Reading mutations in an antibody Fv against a Streptomyces surface antigen domain-containing protein

Target sequence: MTAGALAVLSVLLSVPSAEATGSAARQGNRITVYGSGLHVDSVTTARTPHRIHAQALLTLREKNGKRKRNLRGWTSADTNGDTDHTSWSINENFPNGSRLCTEWKDLSGQILPGMACMIIHR

Starting antibody Fv: VH: EVQLVESGAEVKKPGSSVKVSCKASGGTFRFHYFSWVRQAPGQGLEWMGRIHSFFGIIRYAQKFQGRVTITADESTSTAYMELSSLRSEDTAVYYCARTRDEQSNSVMGYWGQGTTVTVSS VL: QSALTQPASVSGSLGQSVTISCTGTSSDSGRLGHVSWYQQHPGKAPNLMIYDSTRASGVSNRFSGSKSGNTASLTISGLQAEDEADYYCSSITLSYKVVFGGGTKLTVL

Folding the sequences together gives this model.
Amino acid sequence: MTAGALAVLSVLLSVPSAEATGSAARQGNRITVYGSGLHVDSVTTARTPHRIHAQALLTLREKNGKRKRNLRGWTSADTNGDTDHTSWSINENFPNGSRLCTEWKDLSGQILPGMACMIIHR
Amino acid sequence: EVQLVESGAEVKKPGSSVKVSCKASGGTFRFHYFSWVRQAPGQGLEWMGRIHSFFGIIRYAQKFQGRVTITADESTSTAYMELSSLRSEDTAVYYCARTRDEQSNSVMGYWGQGTTVTVSS
Amino acid sequence: QSALTQPASVSGSLGQSVTISCTGTSSDSGRLGHVSWYQQHPGKAPNLMIYDSTRASGVSNRFSGSKSGNTASLTISGLQAEDEADYYCSSITLSYKVVFGGGTKLTVL
């Protein structure tokens, strides 16, 4: 009985030094948080499918989901293929258990489904 | 504080190329747009293009499509703009600019000092 | 290539107010995207003053921005000598490119 080992020749690429604290997705919306512990350096968000001149919103929410404040207002995305992208520099500490969430809207102002959230914890 | 320091002034012959560097310090290079904007003597601002330092999304103004190449190197925190097939109309000050943290991705909040490129025979 | 029209020049007396307009063209389906305003003194790099209706950090509250329909406006109140400069609007097109207006020279009388 021959066990077929699939040998994948991988080219080792230099990976940027910054690593994500975590990522979450819901219905095509992805939030990625970069930082350490309770400190957030940056947030990125991506959404599929693409919508022309979609905008993303970054909110801080309480543990119960209630919006506490907008961290970044509606921000224009750029597009690569079928994916819209936005990034924000934050450089801020958050209380343990804070929720950072991203939402999207299309050019007409229609809120798109799939709010994605990351919880900031120790 | 974010600082953008551009490479020094250059004198070039028609038909050659120029590559201007823009070294960023005092902040994160990653996750920002870097734009290039030029200004000919006595003229207005002219956007050339931009790159996102993380997503790698590149946009060029139609006027420069085919002659301009914009790149970013995270390992050196440096953005580059290369303009080829130079002609006298390309004599200008070339600025790099970066987005600010609290602003739209197309808003240029930090600017380099400008690099004078002179094209003459 | 420029989809944004600005007056070539405006003038005002010390202490007065001036408004600089920035109008999009119908080539972008009459759409004027998010607008930002830059001030440039001779021999200096541009400085961001306004994005949409928000003043950049450190910018005097004498500067304000607004948008109505296809026209954005930069208003400078309490005009001072140092406000004499060139002013540029910029916006993003439907094809994700940035455009600048032609610039407005402000003269303080």

The site on this Streptomyces protein combines strand residues, including Y34, S42, T44, D78 to N80 and H85 to S89, with loops around H53 and S76. Binder residues carry H: for the heavy chain or L: for the light, and target residues have no prefix. Numbering is sequential along each chain. All structures and outcomes are computed, and none is backed by experiment. Each design modifies the current lead, initially the starting Fv.

Design 1. Problem: How do H:F54Y, H:F55N and L:L94H affect predicted binding strength? Solution: It falls sharply, and no reliable pose emerges. In the current lead, H:F55 of CDR-H2 rests against T44 and H85 to S87, H:F54 grazes Y34, and the L:L94 backbone hydrogen-bonds to H53. Losing the H:F55 ring may be costly, but the mutations are not separated.

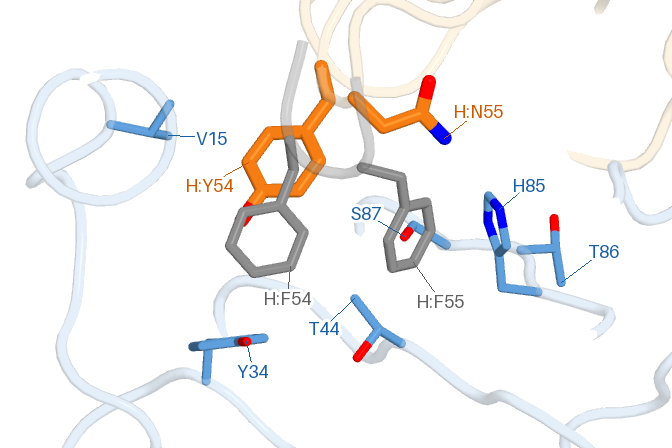
H:F55N and H:F54Y near Y34, T44 and H85, with old side chains gray, new ones orange and target residues blue. Each close-up shows one of several predicted models, with close polar atoms joined by dashes; a bond that most other predictions lack is treated as absent in the text.

Design 2. Problem: What is the net effect of H:H52L, H:I57L and H:D101S? Solution: A large predicted loss in binding. In the current lead's CDR-H2, H:H52 hydrogen-bonds to S87 and H:I57 lies against D78 and N80, while H:D101 in CDR-H3 meets R72 and S89. Leucine cannot replace histidine's polar ring chemistry, but without a dependable pose the cause stays open.

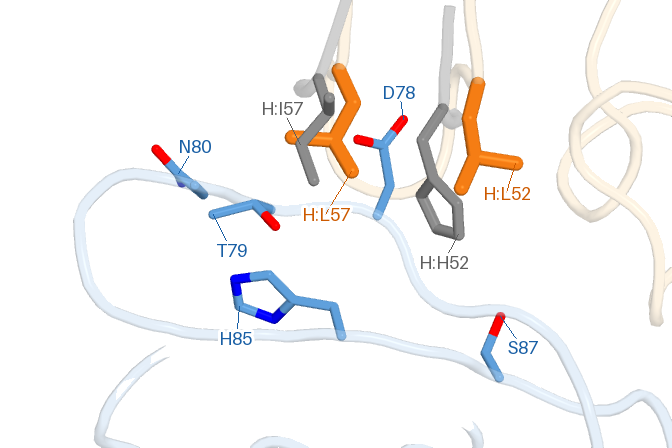
H:I57L and H:H52L with target D78, N80 and S87.

Design 3. Problem: Is the L:L94Q variant expected to keep, gain or lose binding? Solution: It is likely to lose heavily, and cannot be placed with confidence. This CDR-L3 leucine bonds to H53 through its backbone, which glutamine also has, so that contact does not explain the result. The position may prefer a nonpolar side chain.

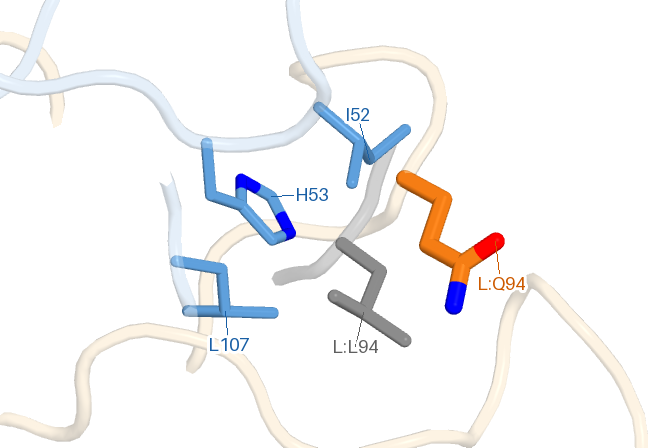
L:L94Q with target I52, H53 and L107.

Design 4. Problem: What impact do H:F31M, H:F55L and H:D101A have? Solution: Predicted binding strength decreases. In CDR-H1, methionine preserves the contacts of H:F31 with Y34, S42, T44 and S87. However, H:L55 reaches only H85, H:A101 gives up R72 and S89, and H:H32 loses its bond to S89. A new salt bridge from H:R30 to D41 and packing of H:F54 against Y34 apparently fail to compensate.

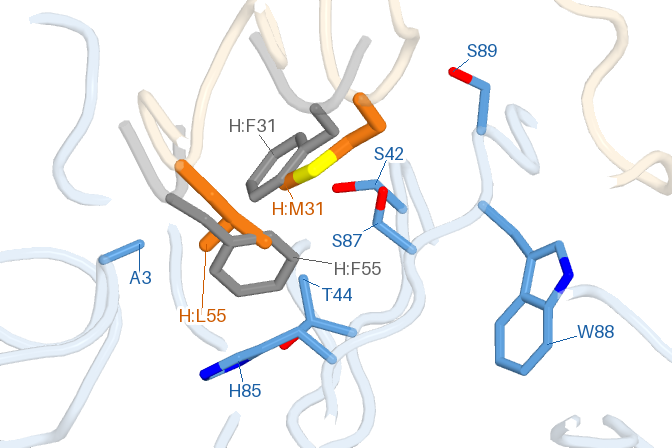
H:F31M and H:F55L with target S42, T44, H85 and S87.

Design 5. Problem: What is the net effect of H:T28N, L:L94M and L:Y96H? Solution: A predicted gain in binding, making this the current lead. H:N28 in CDR-H1 hydrogen-bonds to D41 and S42, where threonine had no lasting contact. L:M94 exchanges a backbone bond for packing against I52 and H53. In the same loop, L:H96 keeps D78 and T79 and bonds to the A77 backbone, but releases H50 and H53. No single mutation can take the credit.

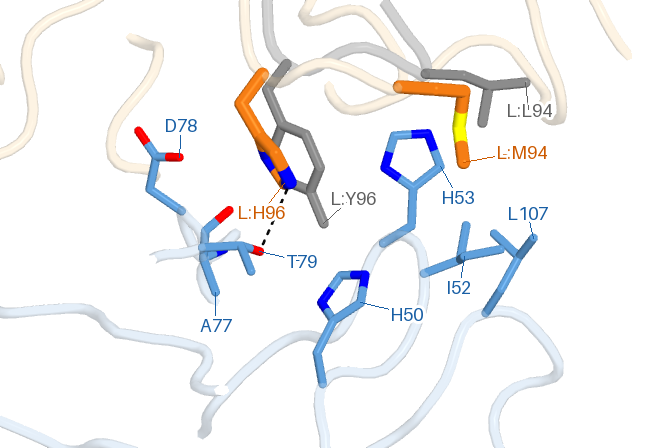
L:Y96H and L:L94M with target I52, H53, D78 and T79.

Design 6. Problem: Should H:Y33R keep, gain or lose binding? Solution: It is likely to lose binding. The CDR-H1 tyrosine both touches and hydrogen-bonds to D78. Arginine forms a salt bridge there, but H:R59 loses its own, suggesting that the added charge competes for an aspartate already paired.

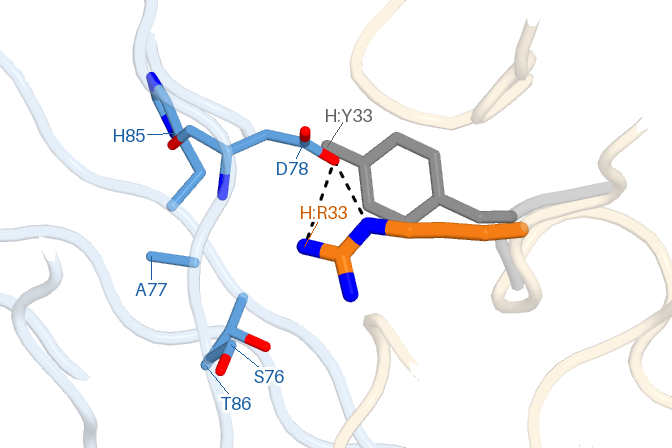
H:Y33R near target D78 and T86, with the old binder laid onto the new pose.

Design 7. Problem: How do H:E102D and L:H34N affect binding strength? Solution: It is predicted to increase, and both mutations enter the current lead. The shorter acid in CDR-H3 stays against R72 and adds a backbone hydrogen bond to T75. In CDR-L1, asparagine retains histidine's bond to Q55. H:N105 also gains a bond to S76, so the smaller residues may together let the loops settle better.

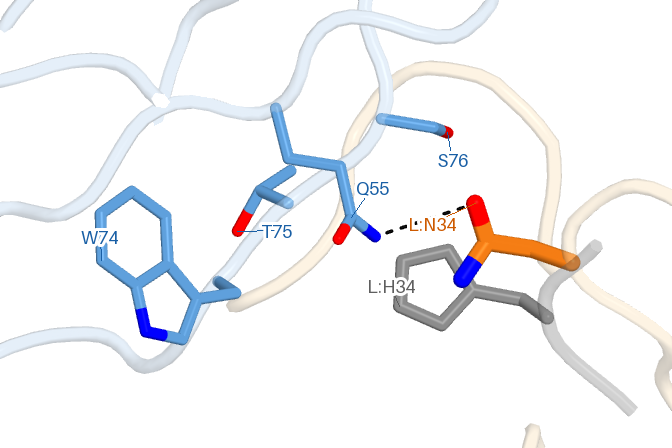
L:H34N with target Q55, W74, T75 and S76.

Design 8. Problem: What net change follows from H:R30I, H:D102Y and H:S104H? Solution: A large loss in predicted binding, with no trustworthy pose. In the current lead, H:R30 of CDR-H1 only brushes Y34, whereas in CDR-H3, H:D102 engages R72 and T75 and H:S104 hydrogen-bonds to S87. Bulky rings may crowd this loop, though neither is tested alone.

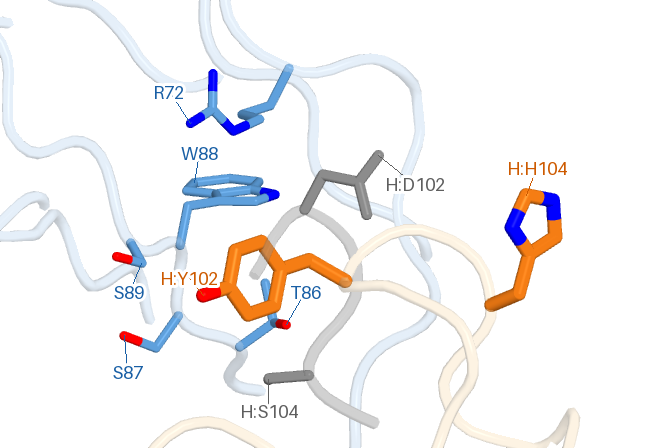
H:D102Y and H:S104H with target R72, S87 and W88.

Design 9. Problem: Is H:F31H expected to keep, gain or lose binding? Solution: A steep loss is likely. Histidine hydrogen-bonds to S42 and S87, but leaves Y34 and T44 for W88 and S89, and H:N28 lets go of D41 and S42. Since methionine preserved the original contacts, this patch seems to favor hydrophobic bulk.

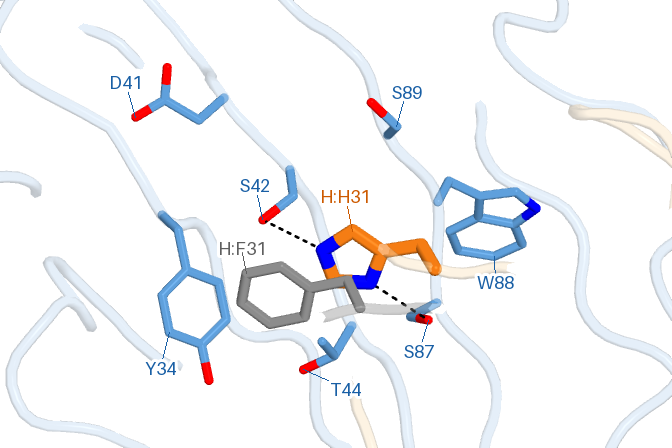
H:F31H with target Y34, S42, T44 and S87.

Design 10. Problem: What impact do H:Y33R and H:D102N have? Solution: Modelled binding strength drops greatly. Arginine bonds to S76 and T86 and bridges to D78, but H:R59 again loses its salt bridge. Neutral H:N102 leaves R72 and scarcely reaches T75, while H:D101 detaches from S89. Both mutations plausibly disturb charge pairing.

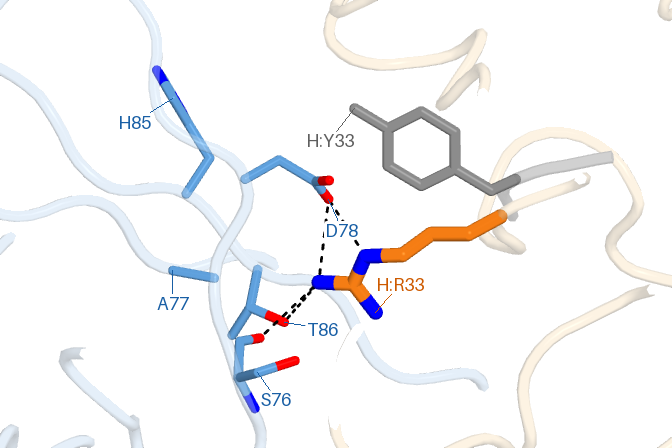
H:Y33R with target S76, D78 and T86.

Design 11. Problem: What is the net effect of H:D101N and L:H96N? Solution: A large predicted loss in binding. Local changes are modest: H:N101 still contacts S89, and L:N96 still bonds to T79, though it no longer packs there. The cost may lie further along CDR-H3, where H:Q103 leaves T75 and H:S104 loses its hydrogen bonds to S87.

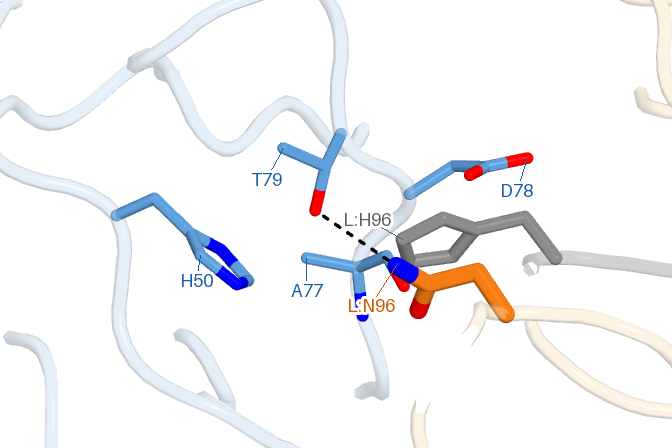
L:H96N with target H50, A77, D78 and T79.

Design 12. Problem: Should H:R59S keep, gain or lose binding? Solution: It is likely to lose a great deal. This CDR-H2 arginine forms a salt bridge with D78 and bonds to the T79 backbone. Short, uncharged serine does neither. The pose shifts and CDR-H1 loses contacts with D41, S42 and T44, suggesting that the arginine anchors the whole arrangement.

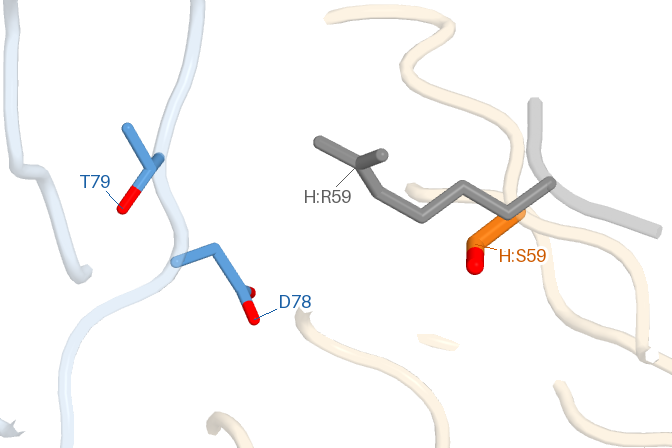
H:R59S with target D78 and T79.

Design 13. Problem: How do H:N28S, H:R30S and H:S104D affect binding strength? Solution: The prediction is a sharp decrease. H:S28 lacks asparagine's bonds to D41 and S42, and H:S30 remains peripheral. H:D104 abandons S87 for T75 and S76, while H:D102 loses R72 and T75. The new contacts appear to be poor substitutes for those displaced.

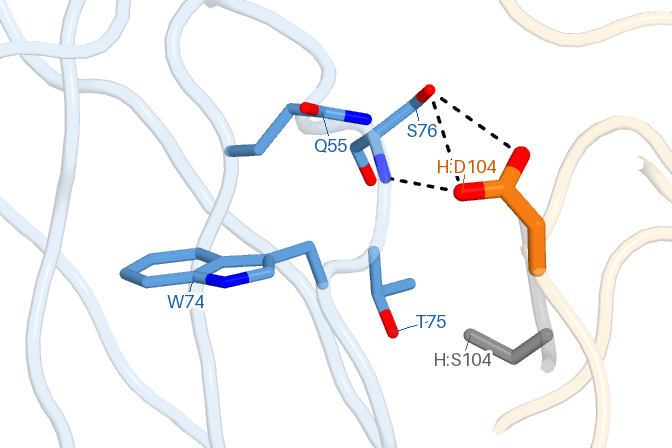
H:S104D near target T75 and S76, with the old binder laid onto the new pose.

Design 14. Problem: What net change follows from H:N105P and L:M94L? Solution: A large loss in computed binding. Proline in CDR-H3 still touches S76 but lacks asparagine's hydrogen bonds to S76 and A77. L:L94 lies against H53 instead of I52. Leucine was tolerated in the starting Fv, so rigid proline is the likelier cause, although it is not isolated.

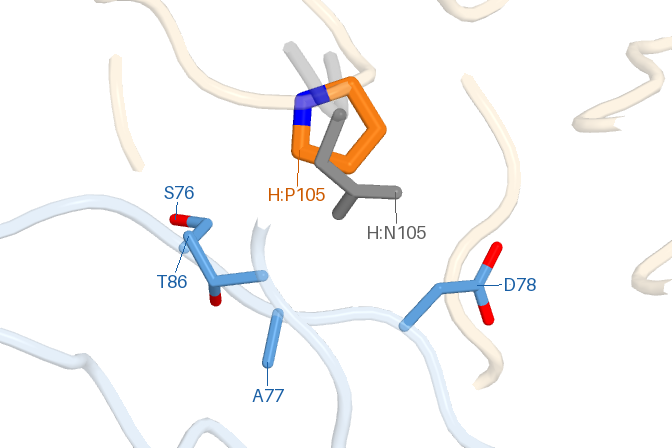
H:N105P with target S76, A77, D78 and T86.

Design 15. Problem: Is L:H96Y expected to keep, gain or lose binding? Solution: It is likely to gain, and becomes the current lead. The larger ring stays against D78 and T79 while reaching H50, I52 and H53, and trades a hydrogen bond to T79 for one to the H53 backbone. L:T93 also regains its bond to H53. Spanning strand and loop probably explains the gain, and hints that design 5 improved despite losing this tyrosine.

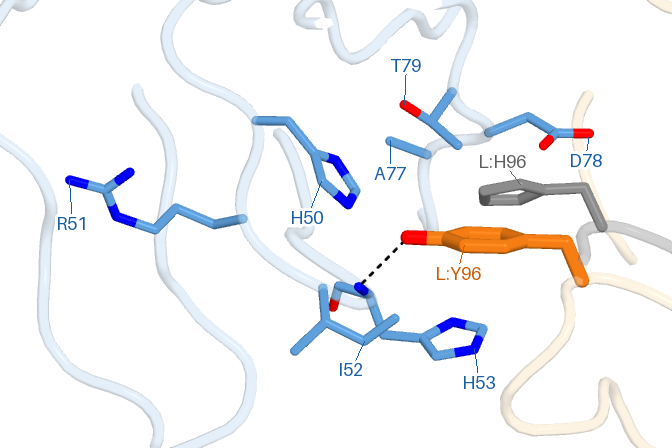
L:H96Y with target H50, I52, H53, D78 and T79.

Design 15 is the best overall, with predicted binding far better than the start and a confidently modelled interface. It carries H:T28N, H:E102D, L:H34N and L:L94M.

Final sequence: VH: EVQLVESGAEVKKPGSSVKVSCKASGGNFRFHYFSWVRQAPGQGLEWMGRIHSFFGIIRYAQKFQGRVTITADESTSTAYMELSSLRSEDTAVYYCARTRDDQSNSVMGYWGQGTTVTVSS VL: QSALTQPASVSGSLGQSVTISCTGTSSDSGRLGNVSWYQQHPGKAPNLMIYDSTRASGVSNRFSGSKSGNTASLTISGLQAEDEADYYCSSITMSYKVVFGGGTKLTVL

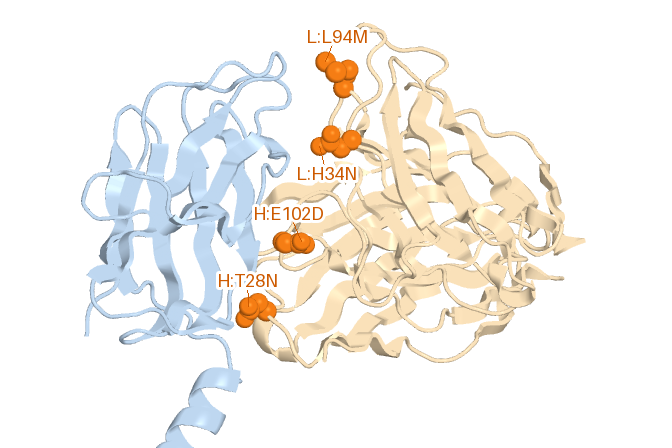
The final complex, with the target pale blue, the binder pale orange and side chains that differ from the start as orange spheres.

Against this target, the predictions favor hydrophobic rings at H:F31 and H:F55 over the strands around T44, and tyrosine at L:Y96 reaching the H53 loop, with nonpolar L:M94 nearby. They favor surrounding D78 with the positive charges of H:R50 and H:R59 and the neutral ring of H:Y33. Compact polar residues complete the interface: H:N28 near S42, H:D101 at S89, H:D102 at R72, H:S104 at S87 and H:N105 at S76, although evidence for these comes from combined mutations.

The clearest things to avoid are a polar replacement for H:F31, glutamine at light position 94, an extra arginine at heavy position 33, and removal of H:R59. Bulky or rigid replacements in CDR-H3 also look risky. In these predictions, a new hydrogen bond or salt bridge is worth having only when it outweighs the contacts it displaces.